# Nanobody Recognition of a Cupriavidus BON Domain-Containing Protein

Target sequence: MGGYPAGNQSGAAAPVNPRADPAPMGMAAEMSGATSDRAITMNVKSQLLAEKGLTSSGIQVSTQDGVVRLSGTVKNDSERLTALNATRSVAGVKSVEDAMRVGK

Starting nanobody, numbered sequentially: EVQLQASGGGLVQPGGSLRLSCAASGITFGLGIMSWYRQAPGKQREVVATIVNPTIQLYQDSVEGRFTISRDMAKNTVYLQMNSLKPEDTAVYFCNARRVGEDYKEYWGQGTQVTVSS

Predicted structure:
Amino acid sequence: MGGYPAGNQSGAAAPVNPRADPAPMGMAAEMSGATSDRAITMNVKSQLLAEKGLTSSGIQVSTQDGVVRLSGTVKNDSERLTALNATRSVAGVKSVEDAMRVGK
Amino acid sequence: EVQLQASGGGLVQPGGSLRLSCAASGITFGLGIMSWYRQAPGKQREVVATIVNPTIQLYQDSVEGRFTISRDMAKNTVYLQMNSLKPEDTAVYFCNARRVGEDYKEYWGQGTQVTVSS
């Protein structure tokens, strides 16, 4: 699985194939190395919104060539770390630039 | 063990509708993020819709207003209602689950083909 042939299905003629198993390419870093920056940004945003310990609403996300920049304001250093960790977990992220500031 | 079972793809004419289903086992939906991706021939895989919780859903611009993601917590199933389908929606659609917190594990279902053609 992994990133070798991209398809998660092999060739069936039947349009719906209940036997088309997910490749083990539910891979740890499902890497389309070509994962678009737009997809990375959307996934980072959703990950941040899902973090229960992250109540800050002022974090801004942008991605260029797999480098994610987080900016804006977080409530404290704990939430800053949570945001960084959650962002690093997203597939396709090569690195994270921390431009957030702690504010009230 | 976590398993995602996607279904509901098919052939439909432009303007038509389909509903995709993704049933999950081995994972509690209340703690996971569920997404639908699609990959068209010759294109990169893209995320189409994501549901974070009952009040927060995100959509790619090209499908907003036409597609709706929803989740039935009792059935551990996420749905993608696709209305006003266009030929450019033709793709293999995949469901995905991501855990939140320490392990951040990600899980994929098999693809289901959606073809929009006159």

All structures and binding effects described here were predicted computationally, and none was measured.

## I56F + L58Y + G101K

In the binder's CDR2, Ile56 rested on target Leu49, and Leu58 on target Met42, Ser46 and Leu49; Gly101 in CDR3 grazed target Glu51. The mutant was expected to reduce affinity sharply. It had no reliable pose, perhaps because the aromatic rings crowded the helix.

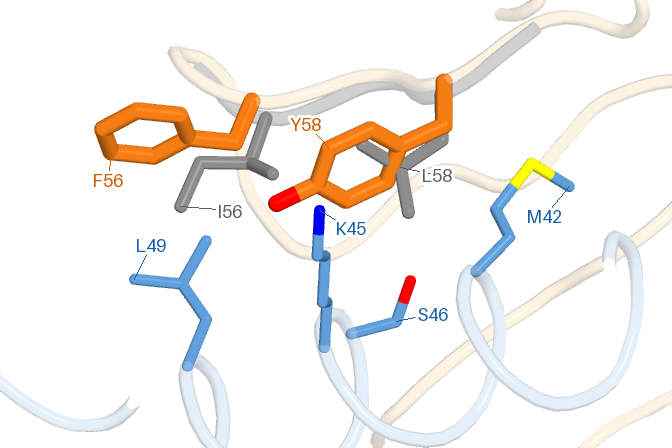
L58Y and I56F (old side chains gray, new orange) beside target Met42, Lys45, Ser46 and Leu49 (blue). In every panel, a dashed line is a polar contact in that particular model; only those that persist from model to model count as bonds in the text.

## L31I + V52T

Leu31 in CDR1 made no lasting contact, while Val52 in CDR2 lay against target Ser46, Leu49 and Ala50. This pair was expected to enhance affinity and became the current lead. Thr52 kept Ser46 and Ala50, Ile31 stayed unengaged, and the shifted pose gave binder Asp61 a possibly helpful salt bridge with target Arg38.

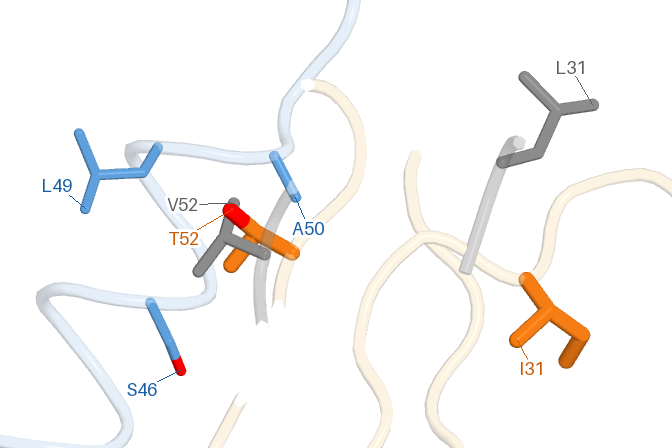
V52T and L31I, with target Ser46, Leu49 and Ala50.

## G32T + T50N + T52S + Y104F

Binder Gly32 brushed target Ala50, and binder Thr50 skimmed target Met42 and Ser46. Thr52 met target Ser46 and Ala50, while Tyr104 in CDR3 covered target Gln47, Asn85, Ala86 and Ser89. A large drop in affinity was expected. No dependable pose emerged, leaving the cause unresolved.

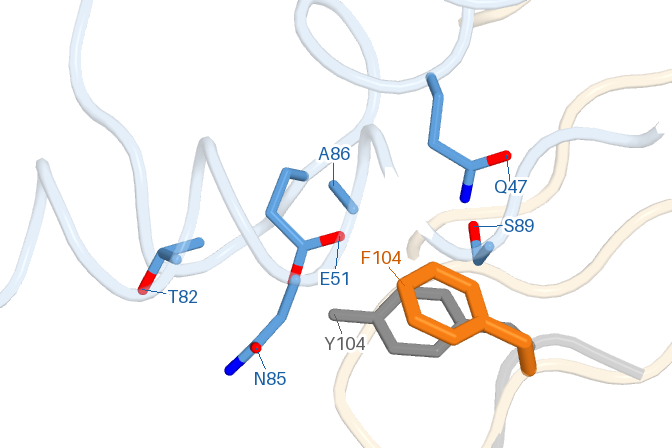
Y104F among target Gln47, Asn85, Ala86 and Ser89.

## I56V + Y59R

Ile56 leaned on target Leu49, and Tyr59 in CDR2 only brushed target Met42. The mutant was expected to reduce affinity greatly. Its placement was uncertain; shortening one side chain or adding charge near a nonpolar patch could have been responsible.

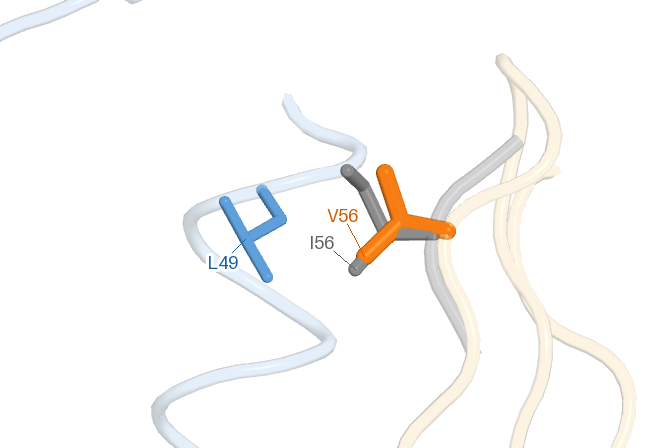
I56V beside target Leu49.

## G32S + I33S + I56R + G101A

Ile33 in CDR1 sat against target Ser46, Gln47 and Ala50, and Ile56 against target Leu49; the glycines grazed target Ala50 and Glu51. Expected affinity fell steeply. No pose could be trusted, plausibly because polar groups had replaced hydrophobic contacts.

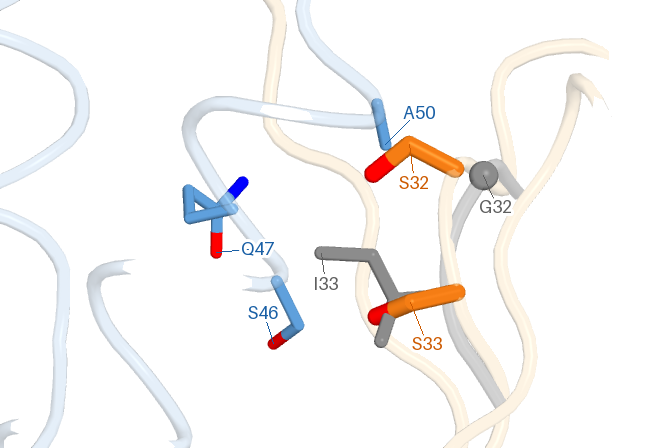
I33S and G32S near target Ser46, Gln47 and Ala50.

## N53G + V100A

Asn53 in CDR2 lightly touched target Ala50, against which Val100 in CDR3 rested. These mutations were expected to reduce affinity substantially. Gly53 lost contact, and Ala100 met Ala50 and Glu51. As the pose shifted, binder Thr52 traded target Ser46 for Leu49, and binder Thr50 took up Ser46. These exchanges did not readily explain the loss.

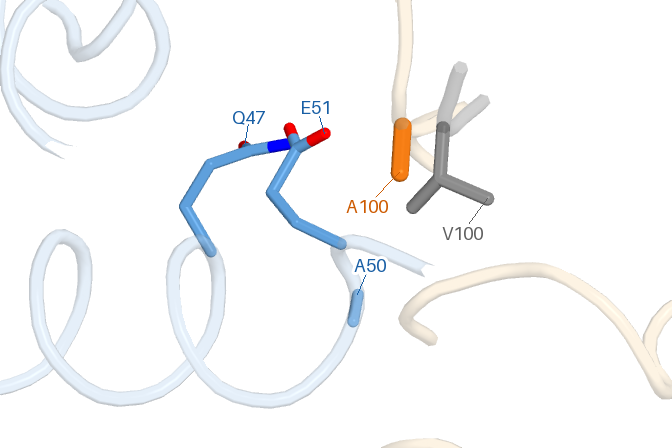
V100A with target Gln47, Ala50 and Glu51.

## I56F + R98W + Y104L

Arg98 in CDR3 hydrogen-bonded to target Ser46, Gln47 and the Asn43 backbone. Ile56 touched target Leu49, and Tyr104 spanned target Gln47, Asn85, Ala86 and Ser89. Much weaker binding was expected. The model could not place the mutant reliably, perhaps because tryptophan cannot reproduce arginine's hydrogen-bond network.

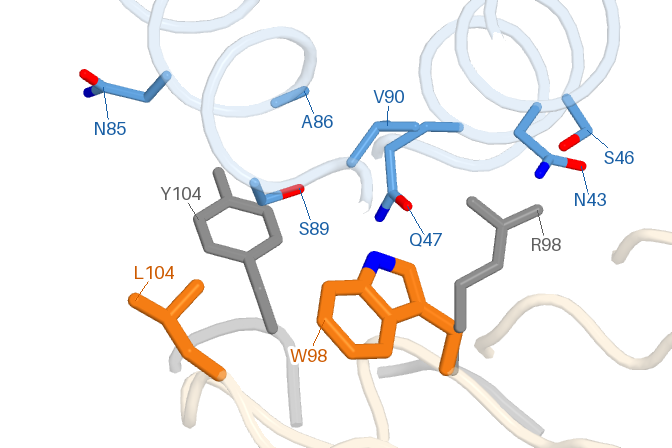
R98W and Y104L near target Asn43, Ser46, Gln47 and Ser89.

## G32Y + I33V + P54N + R99K

Gly32 and Pro54 skimmed target Ala50 and Leu49, respectively. Ile33 contacted target Ser46, Gln47 and Ala50, and the Arg99 backbone bonded to Gln47. The combination was expected to reduce affinity severely. It yielded no credible pose; replacing glycine and proline may have reshaped the loops.

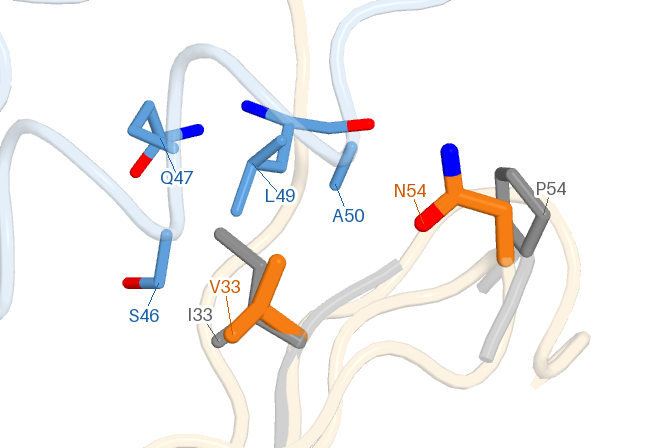
I33V and P54N beside target Ser46, Gln47, Leu49 and Ala50.

## I33L + I56T + R98K

The isoleucines together covered target Ser46, Gln47, Leu49 and Ala50, while Arg98 bonded to target Asn43, Ser46 and Gln47. Predicted affinity declined sharply, and the pose was unresolved. Lysine retains the charge but lacks arginine's planar array of hydrogen-bond donors, one possible explanation.

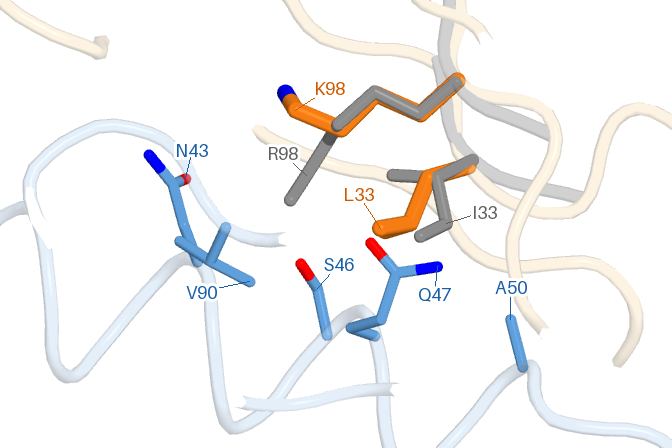
I33L and R98K with target Asn43, Ser46, Gln47 and Ala50.

## T52V + N53G + V100A + E102G

Thr52, Asn53 and Val100 all bordered target Ala50, with Thr52 also meeting target Ser46; Glu102 had no steady partner. The mutant was expected to enhance affinity and became the current lead. In a shifted pose, Val52 regained target Leu49 while Ile56 lost it. Ala100 kept Ala50, and neither new glycine engaged. Since N53G + V100A alone had fared badly, their effect apparently depended on T52V, E102G or both.

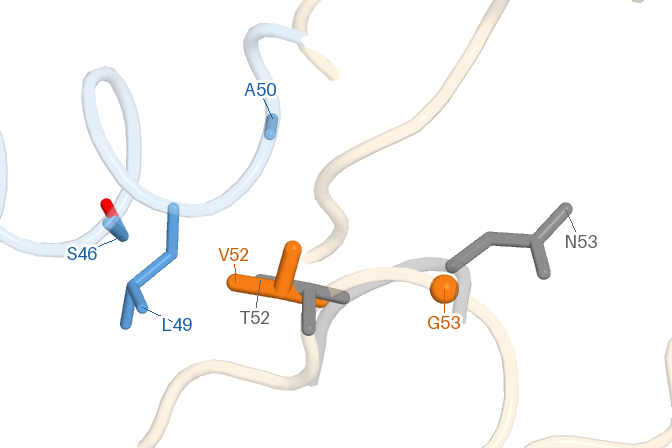
T52V and N53G near target Ser46, Leu49 and Ala50.

## V52A + L58F + E106L

Val52 and Leu58 shared target Ser46 and Leu49, also reaching target Ala50 and Met42, respectively. Glu106 grazed target Ala91. A steep reduction in affinity was expected. No convincing pose formed, possibly because alanine, like serine earlier, lacked the branching of valine and threonine.

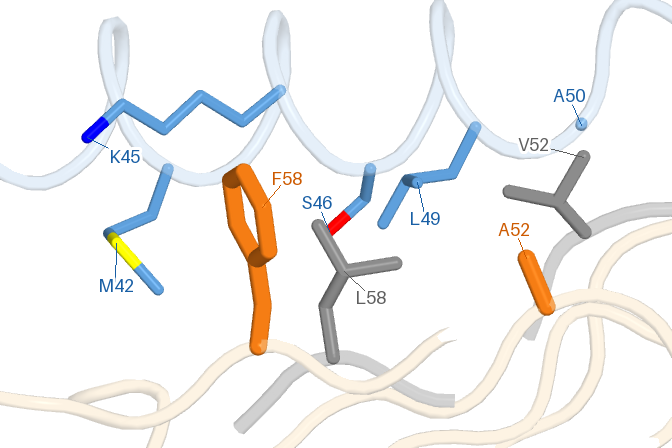
L58F and V52A against target Met42, Ser46, Leu49 and Ala50.

## T50R + Y59N

Binder Thr50 and Tyr59 both skimmed target Met42, and Thr50 also brushed target Ser46. The pair was expected to reduce affinity considerably. Arg50 hydrogen-bonded to target Asn43, but in a different pose, and Asn59 made no lasting contact. The long arginine may not have fitted the earlier arrangement.

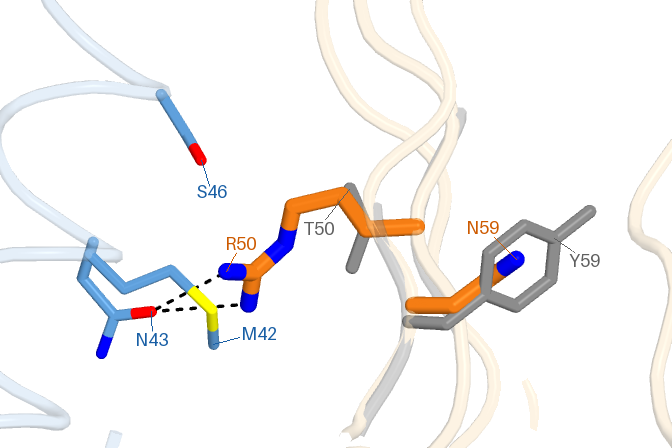
T50R and Y59N with target Met42, Asn43 and Ser46.

## T50V + L58R + Y59R

Leu58 lay across target Met42, Ser46 and Leu49, while binder Thr50 and Tyr59 made glancing contact with that patch. Binding was expected to weaken greatly. The mutant had no trustworthy pose; positive charges probably suited this largely nonpolar surface poorly.

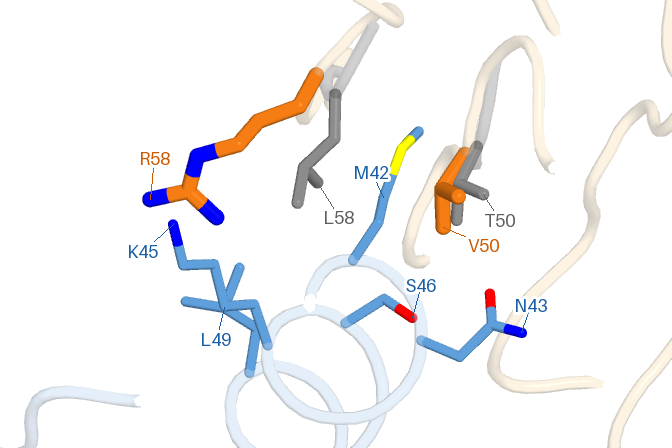
L58R and T50V near target Met42, Lys45, Ser46 and Leu49.

## L58F + Y59F

Leu58 contacted target Met42, Ser46 and Leu49, and Tyr59 brushed Met42. This mutant was expected to reduce affinity. Phe58 kept those partners and added target Lys45, Phe59 stayed marginal, and binder Ala100 reached target Glu51 as the pose shifted. Broader contact may not have meant better fit.

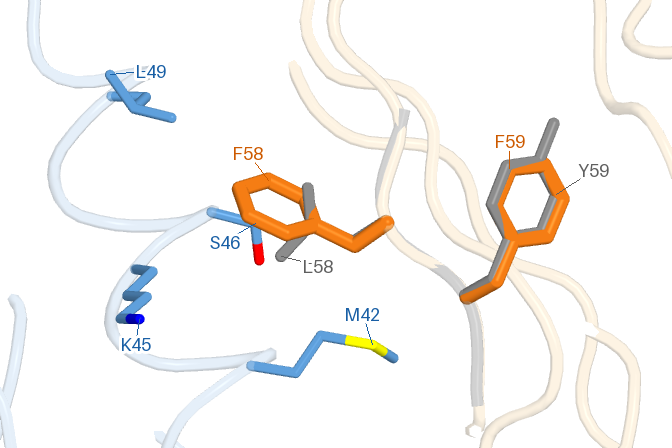
L58F and Y59F beside target Met42, Lys45, Ser46 and Leu49.

## G32A + D103S + K105A

None of Gly32 in CDR1 or Asp103 and Lys105 in CDR3 touched the target consistently. Together the mutations were expected to enhance affinity, giving a new current lead. The pose shifted and Ala32 grazed target Ala50, while Ser103 and Ala105 stayed clear. Contacts explained little, though loop conformation may have mattered.

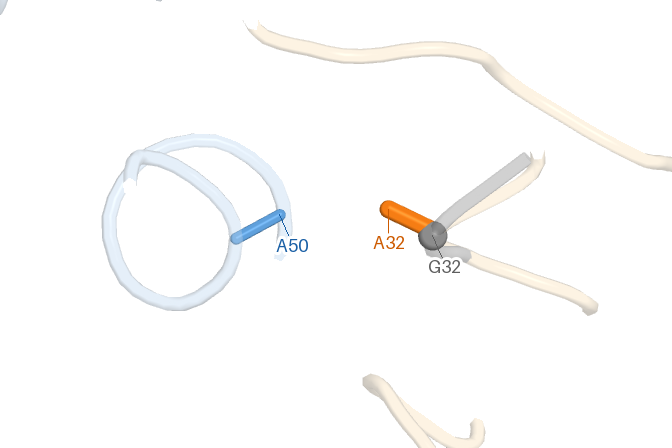
G32A next to target Ala50.

## R99Y + Y104S

The Arg99 backbone bonded to target Gln47. Tyr104 lay against target Gln47, Glu51, Ala86 and Ser89, hydrogen-bonding to Glu51. Lower affinity was expected. In the shifted pose Tyr99 kept the backbone bond, but Ser104 merely brushed Ser89, suggesting that the lost ring contacts were costly.

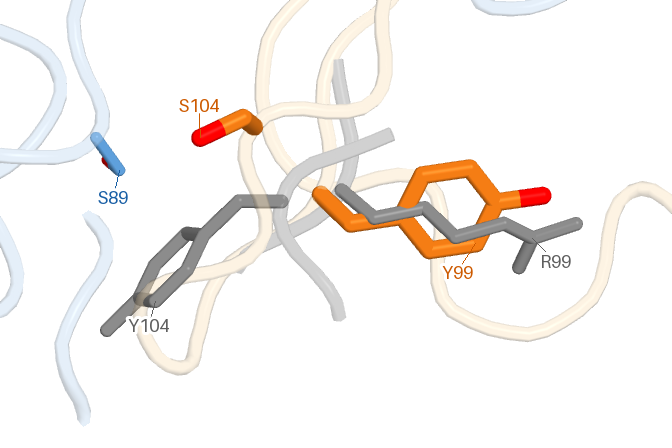
Y104S and R99Y, with target Ser89.

## G53K + Y104R

Gly53 had no steady partner, whereas Tyr104 bridged target Gln47 and Glu51 to Ala86 and Ser89. The mutations were expected to reduce affinity. Lys53 stayed unengaged, and Arg104 met Ser89 and bonded to the target Arg88 backbone. Ile56 regained target Leu49 as the pose shifted, but these gains apparently did not replace tyrosine's contacts.

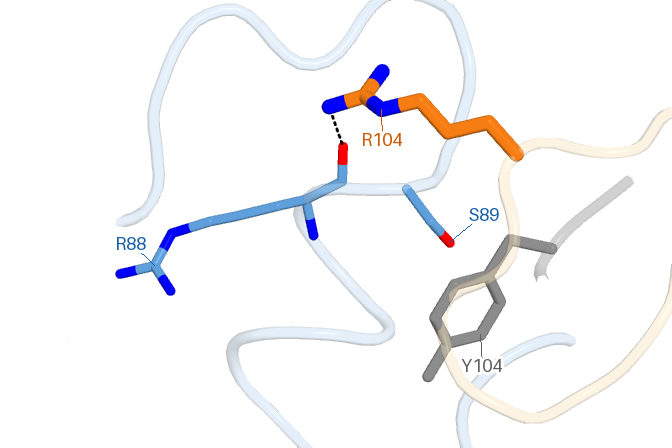
Y104R with target Arg88 and Ser89.

## What the Predictions Favor

The best design carried L31I + G32A + N53G + V100A + E102G + D103S + K105A, with position 52 restored to valine. It had a confidently modelled interface and was expected to bind far better than the starting nanobody.

Final sequence: EVQLQASGGGLVQPGGSLRLSCAASGITFGIAIMSWYRQAPGKQREVVATIVGPTIQLYQDSVEGRFTISRDMAKNTVYLQMNSLKPEDTAVYFCNARRAGGSYAEYWGQGTQVTVSS

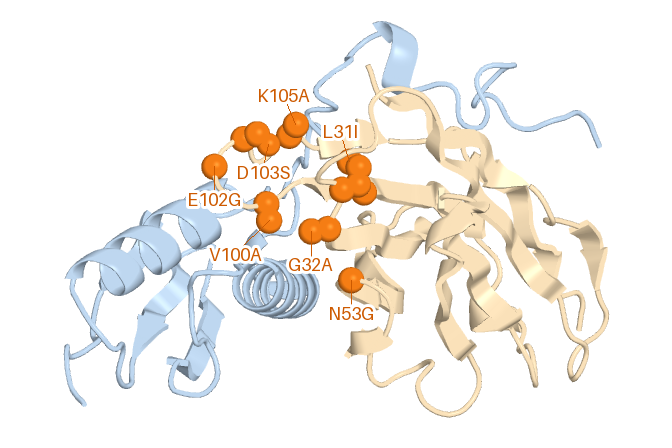
The final complex, with the target pale blue, the binder pale orange and side chains differing from the start as orange spheres.

The predictions favor branched aliphatic side chains along the target helix from Ala39 to Ala50: binder Ile33, Val47, Val52 and Leu58, with threonine also tolerated at 52. The helix's polar groups call for hydrogen bonds, from binder Tyr37 to target Asn43 and from binder Arg98 to target Asn43, Ser46 and Gln47. The backbones of binder Arg99 and Gly101 bond to target Gln47 and Glu51. At binder position 104, tyrosine supplies both a ring against target Ala86 and Ser89 and a hydrogen bond to Glu51.

Small residues at binder positions 32, 53, 100, 102, 103 and 105 accompanied the predicted gains, though only in combination. The predictions discourage aromatic or charged residues at 58, arginine at 50, serine or alanine at 52, and replacing Ile33, Ile56, Tyr59, Arg98 or Tyr104. Because every mutant carried several changes, these preferences remain inferences.